Shaping a nanobody against a fern cyanovirin-N domain protein

The target was a cyanovirin-N domain-containing protein from Ceratopteris richardii: MTQVTTRNVIAAAAFLFLMAVSNADADCNFAETCKDIQLEGPGLVAVCKTKDGYDALAFIDLDLEIGNKDGQLVYPGTGFSLSCSRIELIDGHVLSAYCTKNFRFESSTSTIDLNNCFQNYNGKLLPCSGSVENAAE

The starting binder was this nanobody: QVQLVESGGGLVQAGGSLRLSCAASGSLQNAQFSGWYRQAPGKERELVAAIGYWWEIVYYADSVKGRFTISRDNAKNTVYLQMNSLKPEDTAVYYCAASTPRAINIYWGQGTQVTVSS

The two are predicted to dock like this:
């Protein structure tokens, strides 16, 4: 019948530490706070939440961030749209394209999850984990 | 310093039209987007329409698609919202807004009242 344990106290302390650690891990996954995500040419367009809670129109040029390495979409890279066709966005965050391999006329379909590439930083689409300096106003 | 000045608000009957203007002073030529938000009493401020400065991207909220048109005159540094087939639920204060490529905050105008009577 007795089930009083010191683990309840330890669990409460561990819960507080996990909350602090969780803040350190939220660095990518732009699609979690963006909606109406679409492609316009090689550009990624979305409506993303700012820290103040407003929706903001956001854009990032994927040709500055994504490349084709031997038929595979890669991040970081550049210029994927120069050698890839059939460019699509699946489920709002997976880039799919038909990409030419080096040194051959062969091509392959490749995908890359842009949630591993970009973050929503205060209503702006930016690369993950990179330094983001505030624009001077 | 960027300043945004709205004009064109007013009282209009349902089914009518209004055209809002947002004139910018300062450095909006580098804006990531500019557009229109609205806020009705007791509601959150919502994005209504926006126009991107890259690849002429245009956005409309579902509630205004087919009725509102956003456009931009770069020579006049002005953004327009043509509002047709107005409904009483369009009644709100309309704010012009812009965001620059480097800014992490949105610049706001002072707002203009639009009132649609039934």

The site lay mostly on the target's strands. Binder Phe33 in CDR1 rested on target Ala56 and Leu57, CDR2 covered the area around target Phe59, and CDR3 reached target Tyr121 and Asn122. The framework met target Tyr54 and Asp55. Numbering is sequential along each chain, not by an antibody scheme.

All structures and outcomes here came from a prediction model, and real binding may differ. Each trial mutated the best design so far, the reference.

The first trial changed tryptophan 55 to isoleucine and isoleucine 104 to serine. Versus the reference, the variant was predicted to bind far worse. Trp55 had covered target Glu40, Pro42, Gly43 and Phe59, while Ile104 had leaned on target Tyr121 and Asn134. With both replaced, no reliable pose emerged.

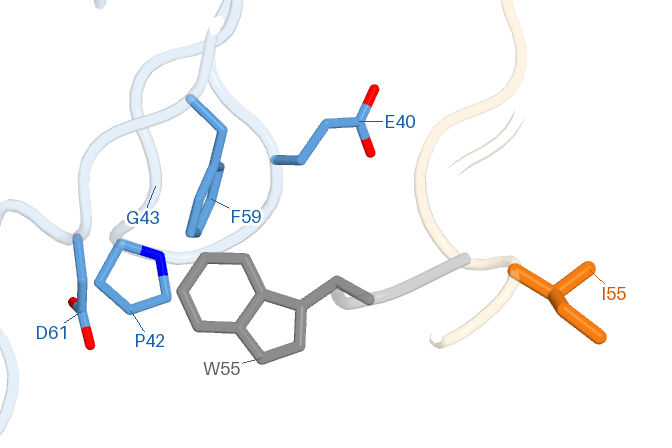
Tryptophan 55 to isoleucine on the earlier pose, with the old side chain gray, the new orange, and target Glu40, Pro42 and Phe59 blue. Throughout, dashed lines are the polar contacts of just the one model drawn; the discussion ignores those that don't recur across predictions.

The second trial took tryptophan 55 to isoleucine alone. The modelled interface was likely far worse than the reference's. This mutation sufficed to unsettle the complex, presumably because isoleucine could not span the surface that the broad indole ring had covered.

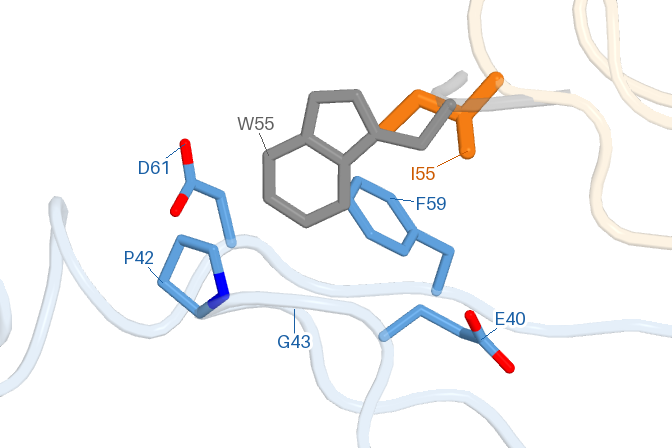
Tryptophan 55 to isoleucine, overlaid near target Glu40, Pro42 and Phe59.

Next came tryptophan 54 to tyrosine with tyrosine 59 to phenylalanine. There was reason to expect much weaker binding. The original rings had touched target Phe59 and Val47, respectively. One shrank, the other lost its hydroxyl, and the binder's placement became uncertain. Either mutation could have been responsible.

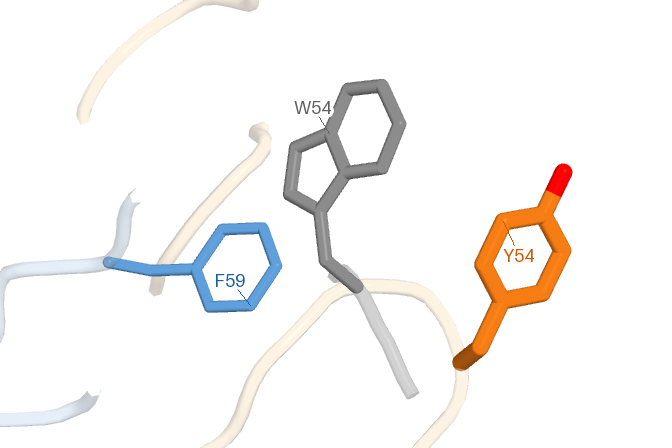
Tryptophan 54 to tyrosine, overlaid beside target Phe59.

The fourth trial changed isoleucine 106 to leucine. Predicted affinity seemed far lower than the reference's. Ile106 had only grazed target Thr50, Tyr54 and Ala56, so its contacts did not explain why moving one methyl branch left no dependable pose.

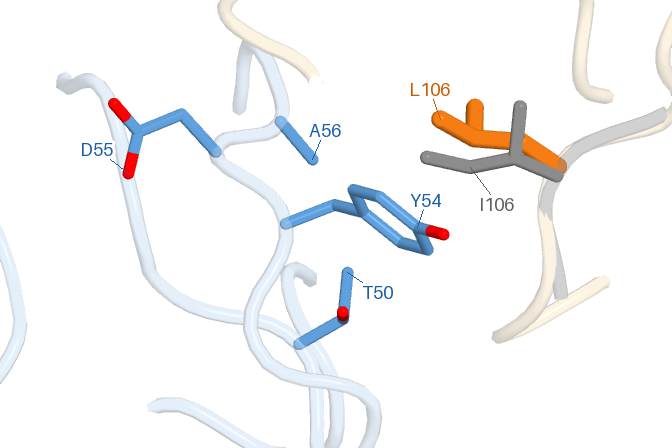
Isoleucine 106 to leucine, overlaid near target Thr50, Tyr54 and Ala56.

Then came isoleucine 104 to leucine, which was modelled as probably about as good a binder as the reference. Leucine lost the contact with target Asn134 but kept the packing against target Tyr121 and the backbone hydrogen bond to target Asn122, which apparently sufficed. The mutation was not carried forward.

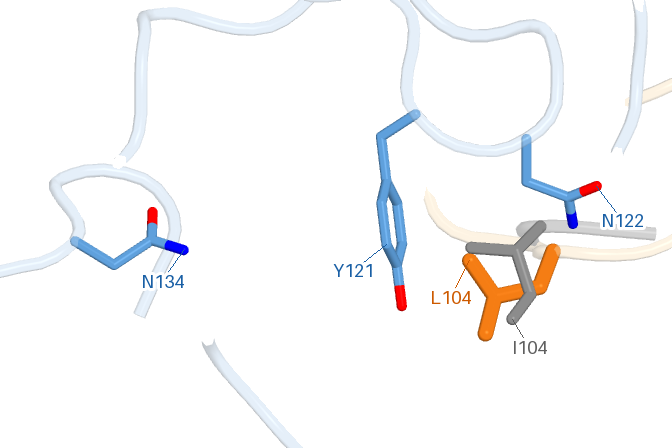
Isoleucine 104 to leucine, with target Tyr121, Asn122 and Asn134.

The sixth trial, isoleucine 104 to asparagine, was predicted to bind far worse than the reference. No convincing pose remained. Perhaps the short amide gave up the packing on target Tyr121 without supplying another interaction in its place.

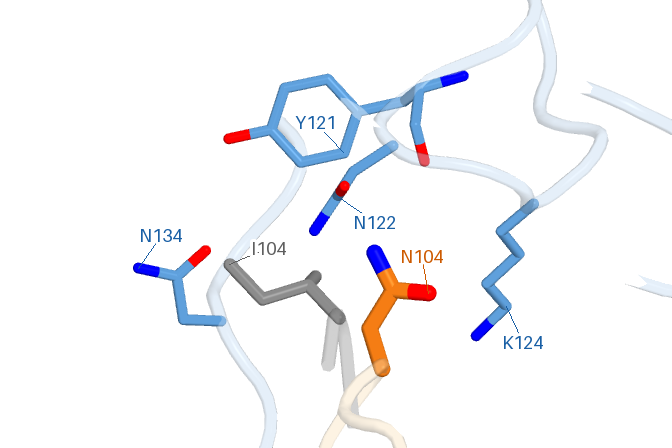
Isoleucine 104 to asparagine, overlaid near target Tyr121 and Asn122.

The seventh paired phenylalanine 33 to leucine with isoleucine 104 to valine. The computed interface was likely much poorer than the reference's. Both side chains stayed hydrophobic but shrank, possibly loosening their respective holds on target Leu57 and Tyr121, although the model offered no trustworthy arrangement to inspect.

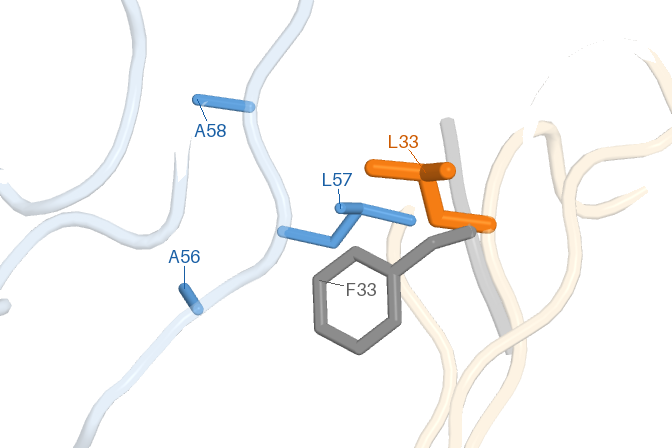
Phenylalanine 33 to leucine, overlaid near target Ala56, Leu57 and Ala58.

With phenylalanine 33 to tyrosine and asparagine 105 to tryptophan, there was reason to expect weaker binding. The pose shifted, and the ring at 33 moved from target Ala56 and Leu57 to Leu57, Ala58 and Phe59. Asn105 had brushed target Asn122, whereas the bulky tryptophan found no lasting partner.

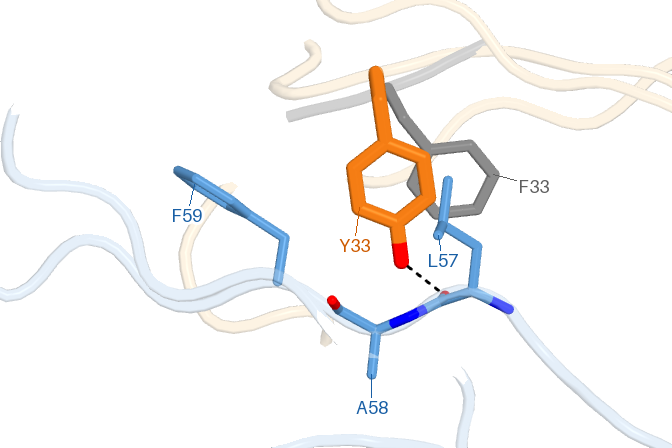
Phenylalanine 33 to tyrosine on the new pose, with target Leu57, Ala58 and Phe59.

The ninth trial combined phenylalanine 33 to methionine with isoleucine 104 to tyrosine. Modelled affinity appeared far below the reference's. A flexible chain replaced the ring on target Ala56 and Leu57, and a large ring replaced the isoleucine beside target Tyr121. The pose became uncertain, and the two effects could not be separated.

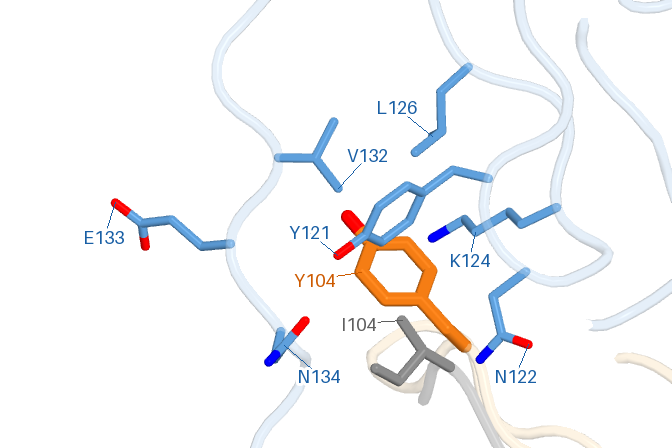
Isoleucine 104 to tyrosine, overlaid near target Tyr121, Asn122 and Asn134.

Isoleucine 57 to proline followed, and was predicted to be much the weaker binder. Ile57 had lain against target Glu40 and Val45, and the variant found no settled position. Proline restricts the backbone and lacks an amide hydrogen, so it may have distorted CDR2.

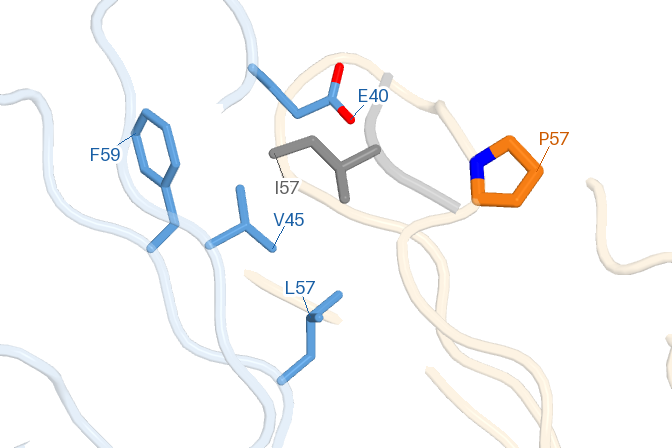
Isoleucine 57 to proline, overlaid near target Glu40 and Val45.

The eleventh trial changed asparagine 105 to glutamine and isoleucine 106 to tyrosine. The variant was predicted to bind better, and replaced the starting design as the reference. Where Ile106 had skimmed the surface, Tyr106 settled against target Thr50 and Ala56 and hydrogen-bonded to the backbone of target Asn122. Gln105 made no steady contact, and binder Ile57 let go of target Glu40. A ring tipped with a hydroxyl plausibly suited this partly polar patch, though neither mutation was tested alone.

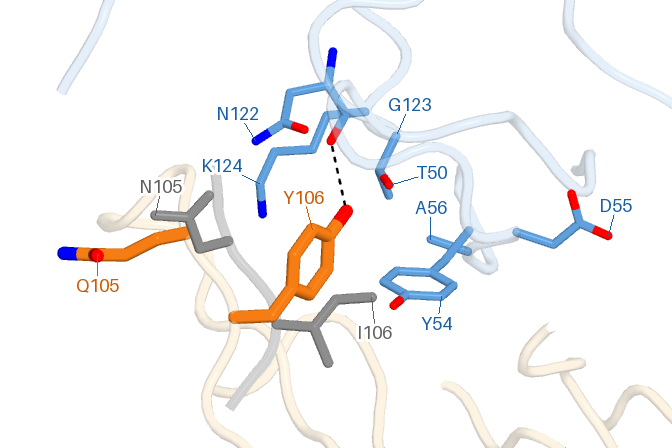
Isoleucine 106 to tyrosine and asparagine 105 to glutamine, with target Thr50, Ala56 and Asn122.

On that background came phenylalanine 33 to leucine with isoleucine 104 to histidine. The predicted interface was likely far worse than the reference's. Ile104 had packed against target Tyr121 and Asn122, and Phe33 against target Ala56, but the variant could not be placed with confidence. As before, Leu33 came with a second mutation, leaving its own effect unknown.

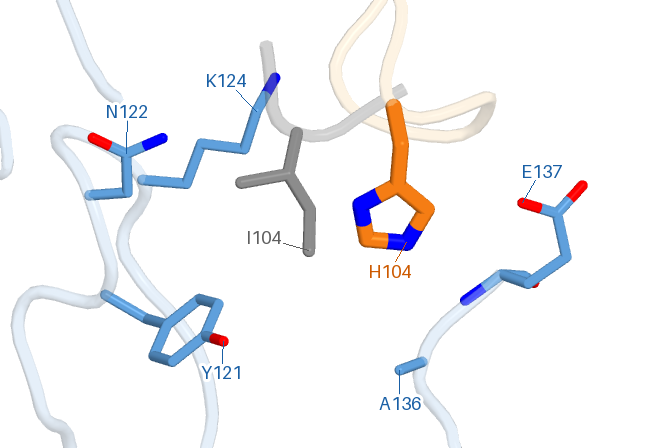
Isoleucine 104 to histidine, overlaid near target Tyr121, Asn122 and Lys124.

The thirteenth trial changed isoleucine 104 to glutamate and glutamine 105 to aspartate. There was reason to expect stronger binding, and both mutations joined the reference. Glu104 exchanged hydrophobic packing for a salt bridge with target Lys51, while hydrogen-bonding to target Asn122. Asp105 lightly touched target Lys124. Elsewhere, binder Phe33 slid from target Ala56 to Ala58 and Phe59. Two acids near two lysines suggested favorable electrostatics, with the credit belonging to the pair.

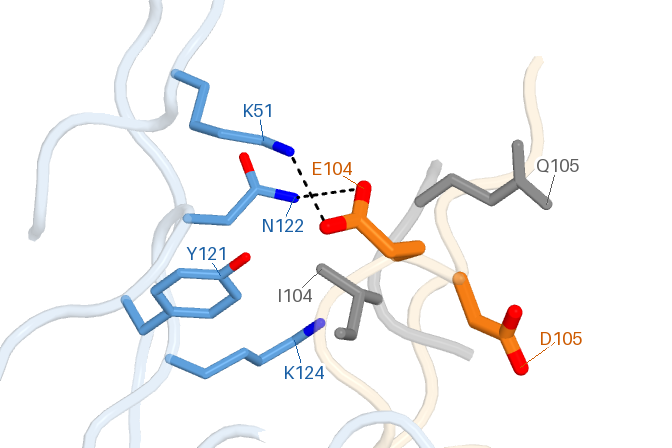
Isoleucine 104 to glutamate and glutamine 105 to aspartate, with target Lys51, Asn122 and Lys124.

Next were proline 101 to valine and glutamate 104 to glutamine. Computed affinity seemed far lower than the reference's. Neutral Gln104 lost the salt bridge and only grazed target Tyr121 and Lys124. Val101 lost proline's slight touch on that same lysine, and the pose moved. The missing charge was a plausible cause, but removing proline could also have loosened CDR3.

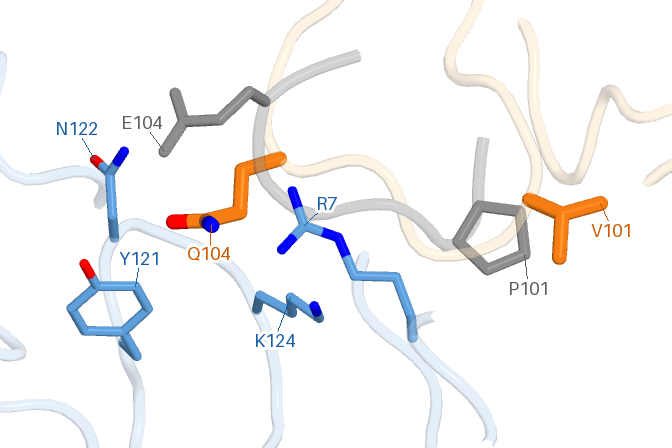
Glutamate 104 to glutamine and proline 101 to valine on the new pose, with target Tyr121, Asn122 and Lys124.

The fifteenth trial, alanine 103 to glutamate, probably gave a weaker binder than the reference, by prediction. Ala103 had nestled against target Tyr121, with a backbone hydrogen bond to target Asn122. Glu103 lost that packing, and its backbone bonded to target Lys124 instead. The added acid formed no salt bridge, suggesting that a small side chain fitted better here.

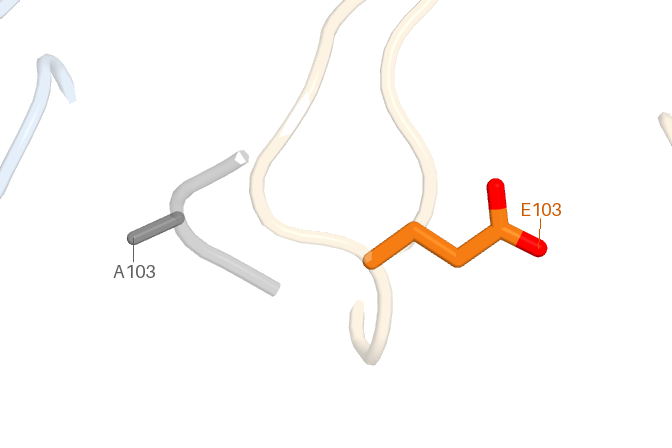
Alanine 103 to glutamate, with the old binder laid onto the new pose.

The sixteenth trial changed glycine 52 to leucine. Versus the reference, it was predicted to bind better, and it was kept. Glycine had made no lasting contact, whereas leucine reached target Leu57, Ala58 and Phe59, probably burying more of this hydrophobic strand. The pose adjusted: binder Phe33 returned from target Ala58 and Phe59 to Ala56, binder Leu47 regained target Asp55, and binder Ser99 hydrogen-bonded to target Lys124.

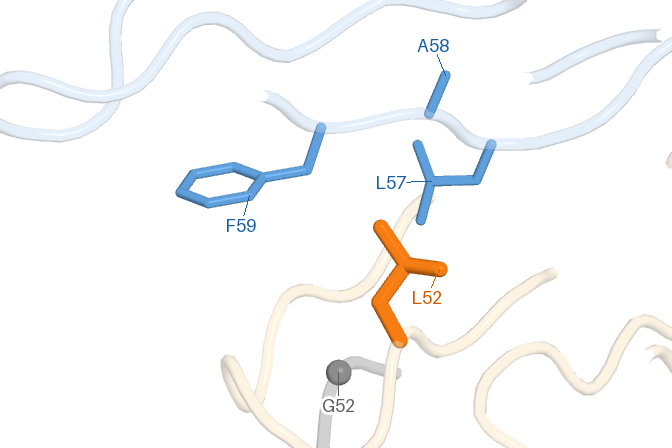
Glycine 52 to leucine, with target Leu57, Ala58 and Phe59.

The best design overall carried Leu52, Glu104, Asp105 and Tyr106, and was predicted to bind far better than the start: QVQLVESGGGLVQAGGSLRLSCAASGSLQNAQFSGWYRQAPGKERELVAAILYWWEIVYYADSVKGRFTISRDNAKNTVYLQMNSLKPEDTAVYYCAASTPRAEDYYWGQGTQVTVSS

In its confidently modelled interface, the salt bridge to target Lys51 had passed to binder Asp105, while Glu104 hydrogen-bonded to target Tyr121 and, through its backbone, to target Asn122.

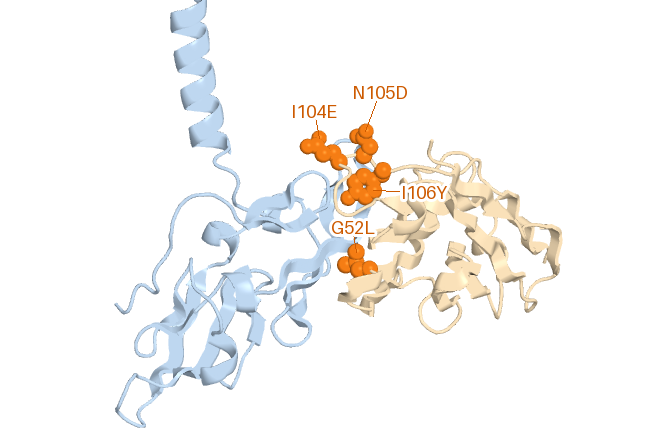
The whole final complex, target pale blue and binder pale orange, with side chains that differ from the start as orange spheres.

So what did this target want? The predictions favored hydrophobic cover over target Ala56 to Phe59, supplied by binder Phe33, Leu52, Trp55 and Ile57, with the framework holding target Tyr54 and Asp55. In CDR3 they favored a small residue at 103, acids at 104 and 105 near the target's lysines, and a tyrosine at 106 that could both pack and hydrogen-bond.

They disfavored isoleucine at binder position 55, proline at 57, glutamate at 103, asparagine at 104 and leucine at 106. Replacing binder Phe33, Trp54 or Tyr59 also fared poorly, though only in paired mutations, so the case for keeping each of those rings was less certain.